Engineer: The target is a helix-turn-helix transcriptional regulator from Comamonadaceae, with this sequence: MAKATAEQKPDIMHREKQVLAQFAPVHRTTWWRWVKAGLAPKPVPIGPHAVAWRESELAAWQKGEWKPVAAAGSSPSPA

The starting antibody Fv, each chain numbered sequentially, is: VH: QVQLQQPGSELVRPGASVKLSCKASGYTFKFEFFHWVKQRPGQGLEWIGNILLYNGKTNYNEKFKRKATLTVDTSSNTAYMELSSLTSEDSAVYFCTVDGLQYWGQGTSVTVSS VL: DVVMTQTPLSLPVSLGDQASISCRSSQSLLDEYGYNDLHWYLQKPGQSPKLLIYKAYDRDSGVPDRFSGSGSGTDFTLKISRVEAEDLGVYFCSQDLTTPWTFGGGTKLEIK

Computed backbone of the complex, before any changes:
Amino acid sequence: MAKATAEQKPDIMHREKQVLAQFAPVHRTTWWRWVKAGLAPKPVPIGPHAVAWRESELAAWQKGEWKPVAAAGSSPSPA
Amino acid sequence: QVQLQQPGSELVRPGASVKLSCKASGYTFKFEFFHWVKQRPGQGLEWIGNILLYNGKTNYNEKFKRKATLTVDTSSNTAYMELSSLTSEDSAVYFCTVDGLQYWGQGTSVTVSS
Amino acid sequence: DVVMTQTPLSLPVSLGDQASISCRSSQSLLDEYGYNDLHWYLQKPGQSPKLLIYKAYDRDSGVPDRFSGSGSGTDFTLKISRVEAEDLGVYFCSQDLTTPWTFGGGTKLEIK
């Protein structure tokens, strides 16, 4: 079920350091390996040479509710 | 952080096979990639391939596809590499490393002796 | 395969000197997110490689600020502003933009 909370509140964007501190307590090289392998959400551009991750996707990923691009069926949650 | 334990050395005969182990301990996630890297004495580094811990999916450098076989035991967090049909060119140190090559085992020195 | 060419192969220095190591790739290492997927490692004698610089510019944790990376696309440089004894060893560049992942041939930093 898609979460309807996005209709009342802007999705919070997190830069890499915040992602690693608050959502994925791993080395940055591990995080990027997962992103590029489709095991974690891809970032979105927020300006020239800058990317960020949506809090809604990070939270879903932590809970095992995020769906990886490369796999049907189940989300590979690290937690 | 992850710590990787590898045996120190293996002495093997030409034509034989050897199975090298890499045991991860400490904090790990199920999405760990284990990579294997070859280094001949005084020479550079060659990426052999990787394997994803939770489902055993592999990616091989084509150069090593008929030489190396990668497996994992998810219950013990141990990655394995079997090298087959050994020749003197296989004498090298073989490192295991994780995900983005940020943490390395100390390597296993394989010596193929006629 | 992406060929990584390092120069020089051997770099004799005196302690306190600046050192500069070049890495050239056979194709651009710029990825879809705007990062250069070029990394630098140091291997000290008898040890495994250690990550120094990730994505061309970013020092790994605990790496002194005398190490800096520069360049983009196909041409990259690692600089050490004042070489210390602990910096001696073999430096490798690597790319992980595309499989197989490949390494430069190494640059041995040694006392002249």
């Amino acid at each position: 079920m898609a979460k309807a909370t996005a209709e009342q509140k802007p999705d919070i964007m997190h830069r890499e350091k915040q992602v690693l501190a608050q959502f994925a307590p791993v080395h940055r090289t591990t995080w990027w390996r997962w992103v590029k392998a489709g095991l974690a959400p891809k970032p979105v551009p927020i300006g020239p040479h800058a990317v960020a991750w949506r809090e809604s996707e990070l939270a879903a990923w932590q809970k095992g509710e995020w769906k990886p691009v490369a796999a049907a069926g189940s989300s590979p949650s690290p937690a | 952080q992850v710590q990787l334990q590898q045996p120190g050395s293996e002495l093997v005969r030409p034509g034989a096979s050897v199975k090298l182990s890499c045991k991860a301990s400490g904090y790990t996630f199920k999405f760990e990639f284990f990579h294997w890297v070859k280094q001949r004495p005084g020479q550079g580094l060659e990426w052999i391939g990787n394997i994803l811990l939770y489902n055993g999916k592999t990616n091989y450098n084509e150069k090593f596809k008929r030489k190396a076989t990668l497996t994992v035991d998810t219950s013990s967090n141990t990655a394995y590499m079997e090298l087959s049909s050994l020749t003197s060119e296989d004498s090298a140190v073989y490192f295991c490393t994780v995900d983005g090559l940020q943490y390395w085992g100390q390597g296993t020195s394989v010596t193929v002796s006629s | 395969d992406v060929v990584m060419t390092q120069t020089p192969l051997s770099l004799p220095v005196s302690l306190g000197d600046q050192a500069s190591i070049s890495c050239r790739s056979s194709q651009s290492l710029l990825d879809e997110y705007g990062y250069n997927d070029l990394h630098w490692y140091l291997q000290k004698p008898g040890q495994s490689p250690k990550l120094l610089i990730y994505k061309a510019y970013d020092r790994d944790s605990g790496v002194p600020d005398r190490f800096s990376g520069s360049g983009s696309g196909t041409d990259f440089t690692l600089k050490i502003s004042r070489v210390e004894a602990e910096d001696l060893g073999v430096y490798f560049c690597s790319q992980d933009l595309t499989t197989p992942w490949t390494f430069g041939g190494g640059t041995k930093l040694e006392i002249k």

Analyst: Every structure and outcome here is a computed prediction, not an experimental measurement.

Engineer: What happens with heavy Y27D/light Y54R?

Analyst: The calculation strongly disfavors it, and no reliable binding mode emerges. Heavy Y27 in CDR-H1 only grazes target P25, but light Y54, a framework residue, lies against target R28, T29 and W32. An arginine there may be repelled by R28.

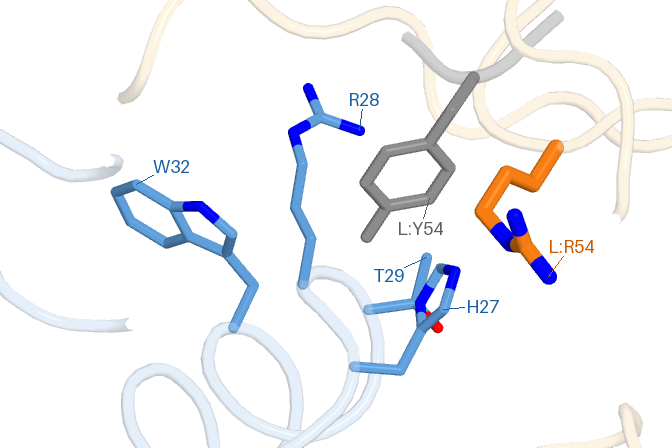
Light Y54R near target H27, R28, T29 and W32, with the old side chain gray, the new one orange and target residues blue. Only one of the repeated predictions is pictured each time, with dashes for its possible hydrogen bonds; the description keeps to bonds found in a majority of the models.

Engineer: And heavy G100K/light D58T?

Analyst: The predicted effect is sharply negative, with the complex left uncertain. Heavy G100 in CDR-H3 skims target T29 and R33, so lysine could bring crowding and repulsion. In CDR-L2, threonine cannot replace the salt bridge from light D58 to target R28.

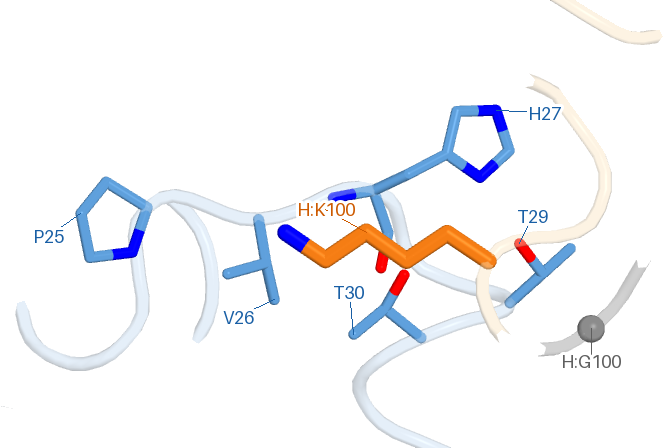
Heavy G100K, overlaid on the baseline pose, with target P25, V26, H27, T29 and T30.

Engineer: How does heavy G100A/light D31L fare?

Analyst: It is predicted to diminish binding greatly. The Fv has no dependable placement, and leucine removes the charge that pairs light D31, in CDR-L1, with target K36. Even a methyl group at heavy 100 might be unwelcome, but the two effects cannot be separated.

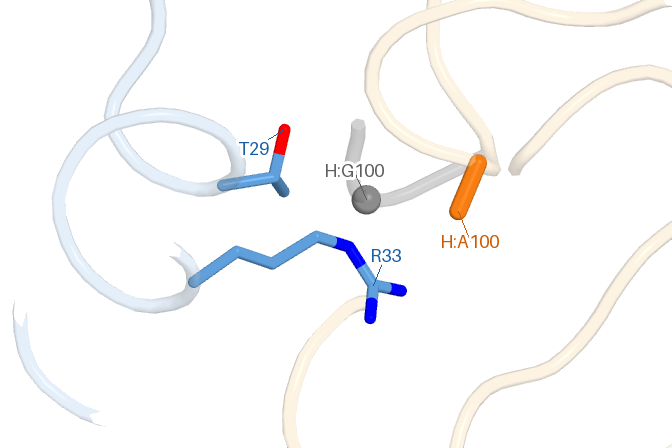
Heavy G100A beside target T29 and R33.

Engineer: What about heavy F31Y/L52P?

Analyst: This design is favored by the calculation and becomes the baseline. In CDR-H1, heavy Y31 keeps the phenylalanine's backbone hydrogen bond to target W34 and its packing against W34 and L39. In CDR-H2, proline gives up the leucine's contact with target L39. These contacts don't explain the gain, and either edit could be responsible.

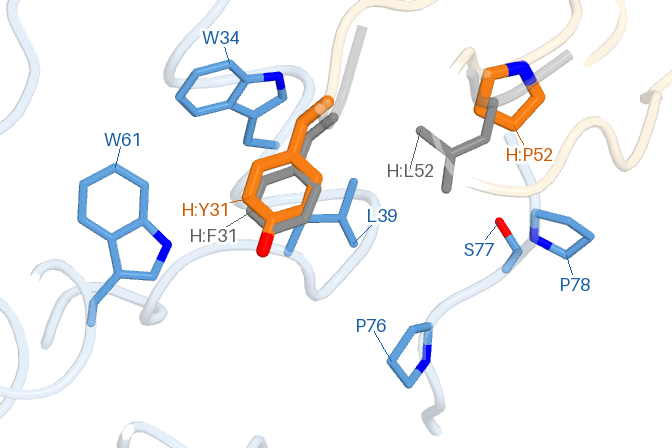
Heavy F31Y/L52P with target W34, L39, W61, P76, S77 and P78.

Engineer: From that baseline, what does heavy G100D/Q102S do?

Analyst: The calculation heavily disfavors it and finds no convincing complex. Heavy Q102 in CDR-H3 rests against target H27 and T29 and hydrogen-bonds to T29 and T30, a reach serine probably lacks. Aspartate at heavy 100 might complement target R33, but nothing here suggests it compensates.

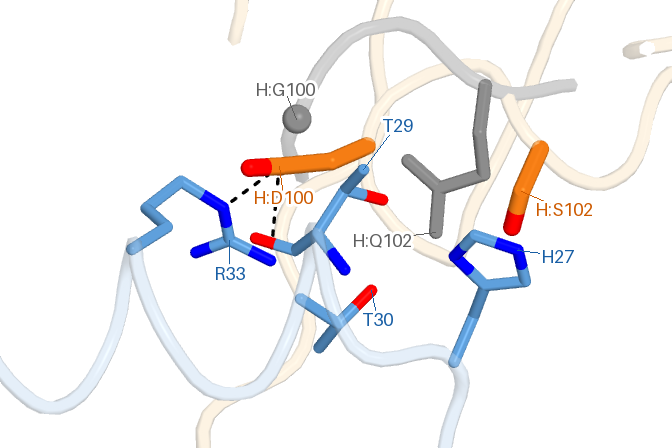
Heavy G100D/Q102S near target H27, T29, T30 and R33.

Engineer: And light Y35F/Y54L?

Analyst: The predicted effect is strongly negative, leaving the binding mode unresolved. Light Y35 in CDR-L1 covers target W32 and V51, and phenylalanine removes only its hydroxyl. Leucine at light 54 replaces the ring lying against target R28, T29 and W32. Both edits remove a polar group, which might matter along this partly polar surface.

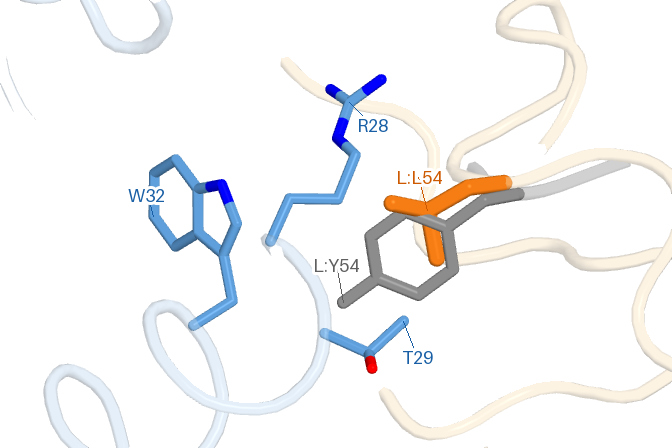
Light Y54L with target R28, T29 and W32.

Engineer: What comes of heavy F33H/Y54F?

Analyst: It is predicted to diminish binding severely, with no trustworthy arrangement of the complex. Heavy F33 in CDR-H1 sits against target R33, A37 and L39, a largely nonpolar patch that may suit the smaller, more polar histidine less well. Heavy Y54 in CDR-H2 also contacts target L39 in this baseline, and the edit removes its hydroxyl.

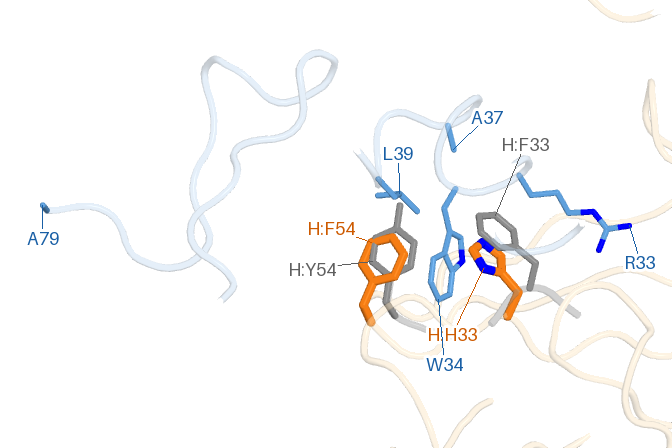
Heavy F33H/Y54F with target R33, W34, A37, L39 and A79.

Engineer: How about light Y35N/D96K?

Analyst: This pair is disfavored by a wide margin, and the calculation cannot place the Fv reliably. Light D96 in CDR-L3 forms a salt bridge with target R33, so lysine would turn attraction into repulsion. Asparagine at light 35 also offers less surface to target W32 and V51.

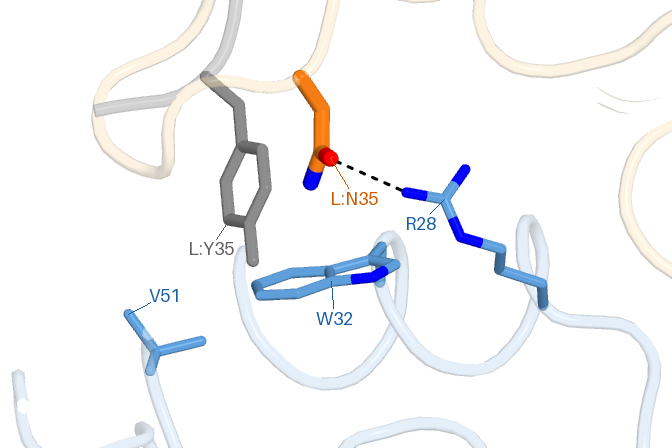
Light Y35N near target R28, W32 and V51.

Engineer: What is the effect of heavy D99Y/light D31Y?

Analyst: The predicted effect is very negative, and no clear binding mode remains. Heavy D99 in CDR-H3 touches and hydrogen-bonds to target T30, while light D31 pairs with target K36. Bulky, neutral rings probably reproduce neither interaction well.

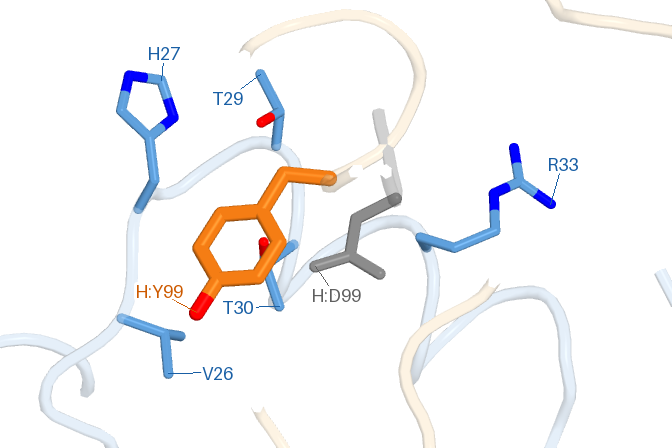
Heavy D99Y, overlaid on the baseline pose, with target V26, H27, T29, T30 and R33.

Engineer: And light Y33L/D37L, both in CDR-L1?

Analyst: The calculation strongly disfavors them, leaving the complex in doubt. Light Y33 lies against target W32 and P43, and light D37 makes a second salt bridge to target K36. The leucines remove both a flat packing surface and a complementary charge, and either loss could hurt.

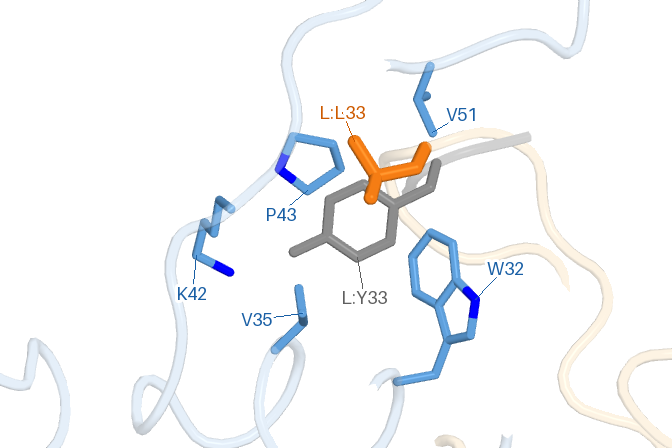
Light Y33L with target W32, V35, K42, P43 and V51.

Engineer: What happens with light Y33F/D60N?

Analyst: These edits are predicted to diminish binding sharply, with no credible complex to inspect. Phenylalanine retains the ring that meets target W32 and P43. Asparagine could in principle keep the hydrogen bond from light D60, in CDR-L2, to target H27. The lost hydroxyl or charge may matter, but the old contacts don't explain so large a drop.

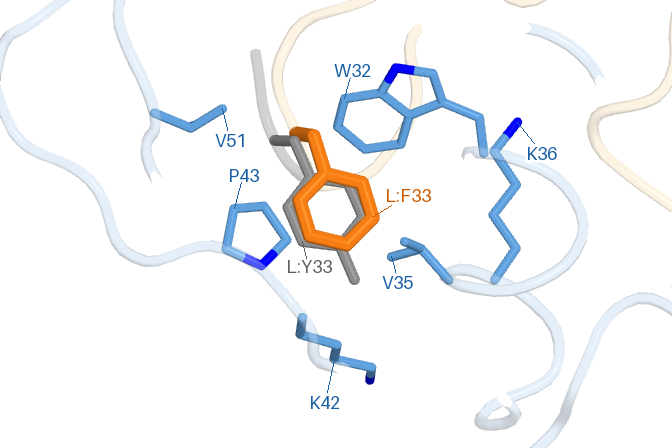
Light Y33F with target W32, V35, K36, K42, P43 and V51.

Engineer: What about heavy Y31F/light D31R?

Analyst: The predicted effect is heavily negative, and the Fv's placement is uncertain. Phenylalanine at heavy 31 makes the same contacts with target W34 and L39 in the starting design. That makes light R31 the likelier cause, since it puts a positive charge where aspartate pairs with target K36.

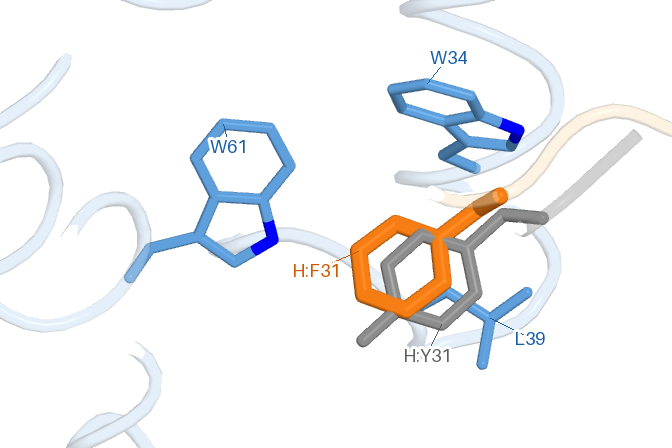
Heavy Y31F beside target W34, L39 and W61.

Engineer: How does light D37N/K55R do?

Analyst: It is disfavored by the calculation. Light N37 still reaches target K36, but through a hydrogen bond instead of a salt bridge. In CDR-L2, light R55 keeps the lysine's packing on target W32, while its charge now lies near target R28 as well as K36. Weaker attraction and added repulsion plausibly account for the result.

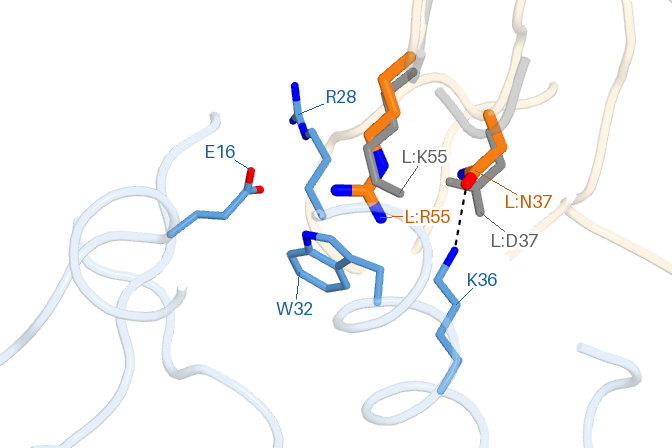
Light D37N/K55R with target E16, R28, W32 and K36.

Engineer: And heavy F29Y/light Y54T?

Analyst: This design is predicted to boost binding, so it becomes the baseline. Heavy Y29 in CDR-H1 keeps the contacts with target V26 and W34 and adds T30. Light T54 trades the ring's packing on target R28, T29 and W32 for a hydrogen bond to R28, and light K55 now also lies against R28. The ring at light 54 thus appears dispensable. A small polar group may suit that spot better than arginine or leucine, though neither edit can take the credit alone.

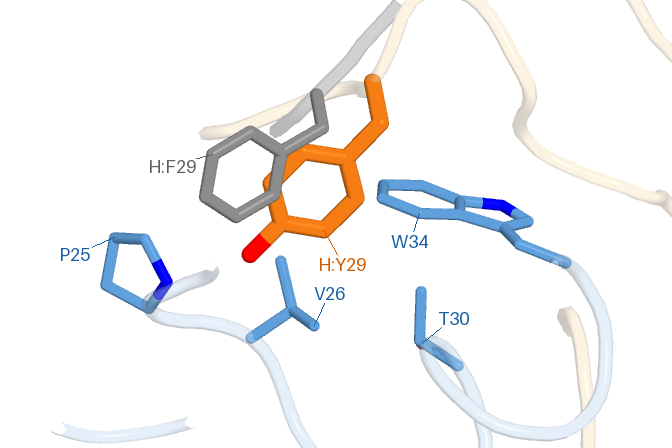
Heavy F29Y with target P25, V26, T30 and W34.

Engineer: What does heavy Y54K/light D37H do to that baseline?

Analyst: The calculation disfavors it strongly and yields no dependable complex. Heavy Y54 has no persistent target contact in this baseline, whereas light D37 still pairs with target K36. Losing that salt bridge is the more obvious explanation, although the added lysine may also be unwelcome near a positively charged target.

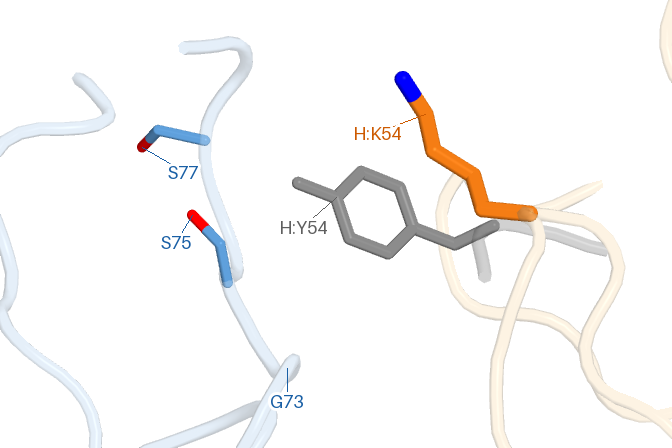
Heavy Y54K, overlaid on the baseline pose, with target G73, S75 and S77.

Engineer: Which design is best overall?

Analyst: The one carrying heavy F29Y/F31Y/L52P and light Y54T. It is predicted to boost binding greatly over the start, with moderate confidence in the modelled interface. Its sequence is: VH: QVQLQQPGSELVRPGASVKLSCKASGYTYKYEFFHWVKQRPGQGLEWIGNIPLYNGKTNYNEKFKRKATLTVDTSSNTAYMELSSLTSEDSAVYFCTVDGLQYWGQGTSVTVSS VL: DVVMTQTPLSLPVSLGDQASISCRSSQSLLDEYGYNDLHWYLQKPGQSPKLLITKAYDRDSGVPDRFSGSGSGTDFTLKISRVEAEDLGVYFCSQDLTTPWTFGGGTKLEIK

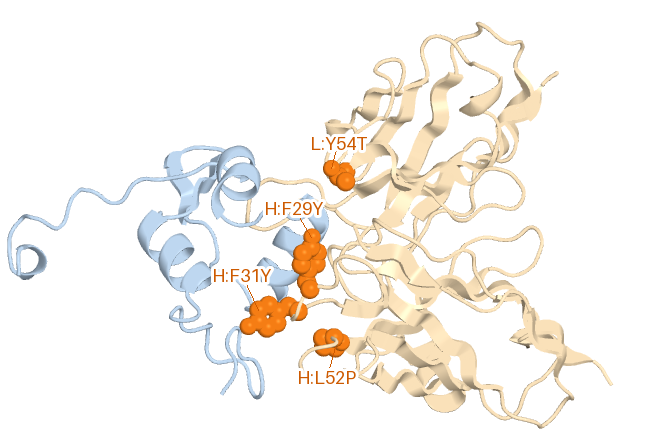
The final complex, with the target pale blue, the binder pale orange and the side chains that differ from the start as orange spheres.

Engineer: What does this target want from a binder?

Analyst: The predictions favor acidic side chains facing its basic helical residues: light D31 and D37 for target K36, light D58 for R28, and light D96 for R33. They also favor aromatic cover. Heavy Y29, Y31 and F33 span target V26, W34, A37 and L39, light Y33 and Y35 lie against target W32, and light W101 meets target R33. Hydrogen bonds complete the interface, from heavy D99 to target T30, heavy Q102 to T29 and T30, light D60 to H27, and light T54 to R28.

The calculations argue against neutralizing or reversing those acids, adding positive charge near target R28, R33 or K36, and replacing heavy G100 or the tyrosines at light 33 and 35. Because every design pairs two edits, these preferences are inferences from the overall pattern.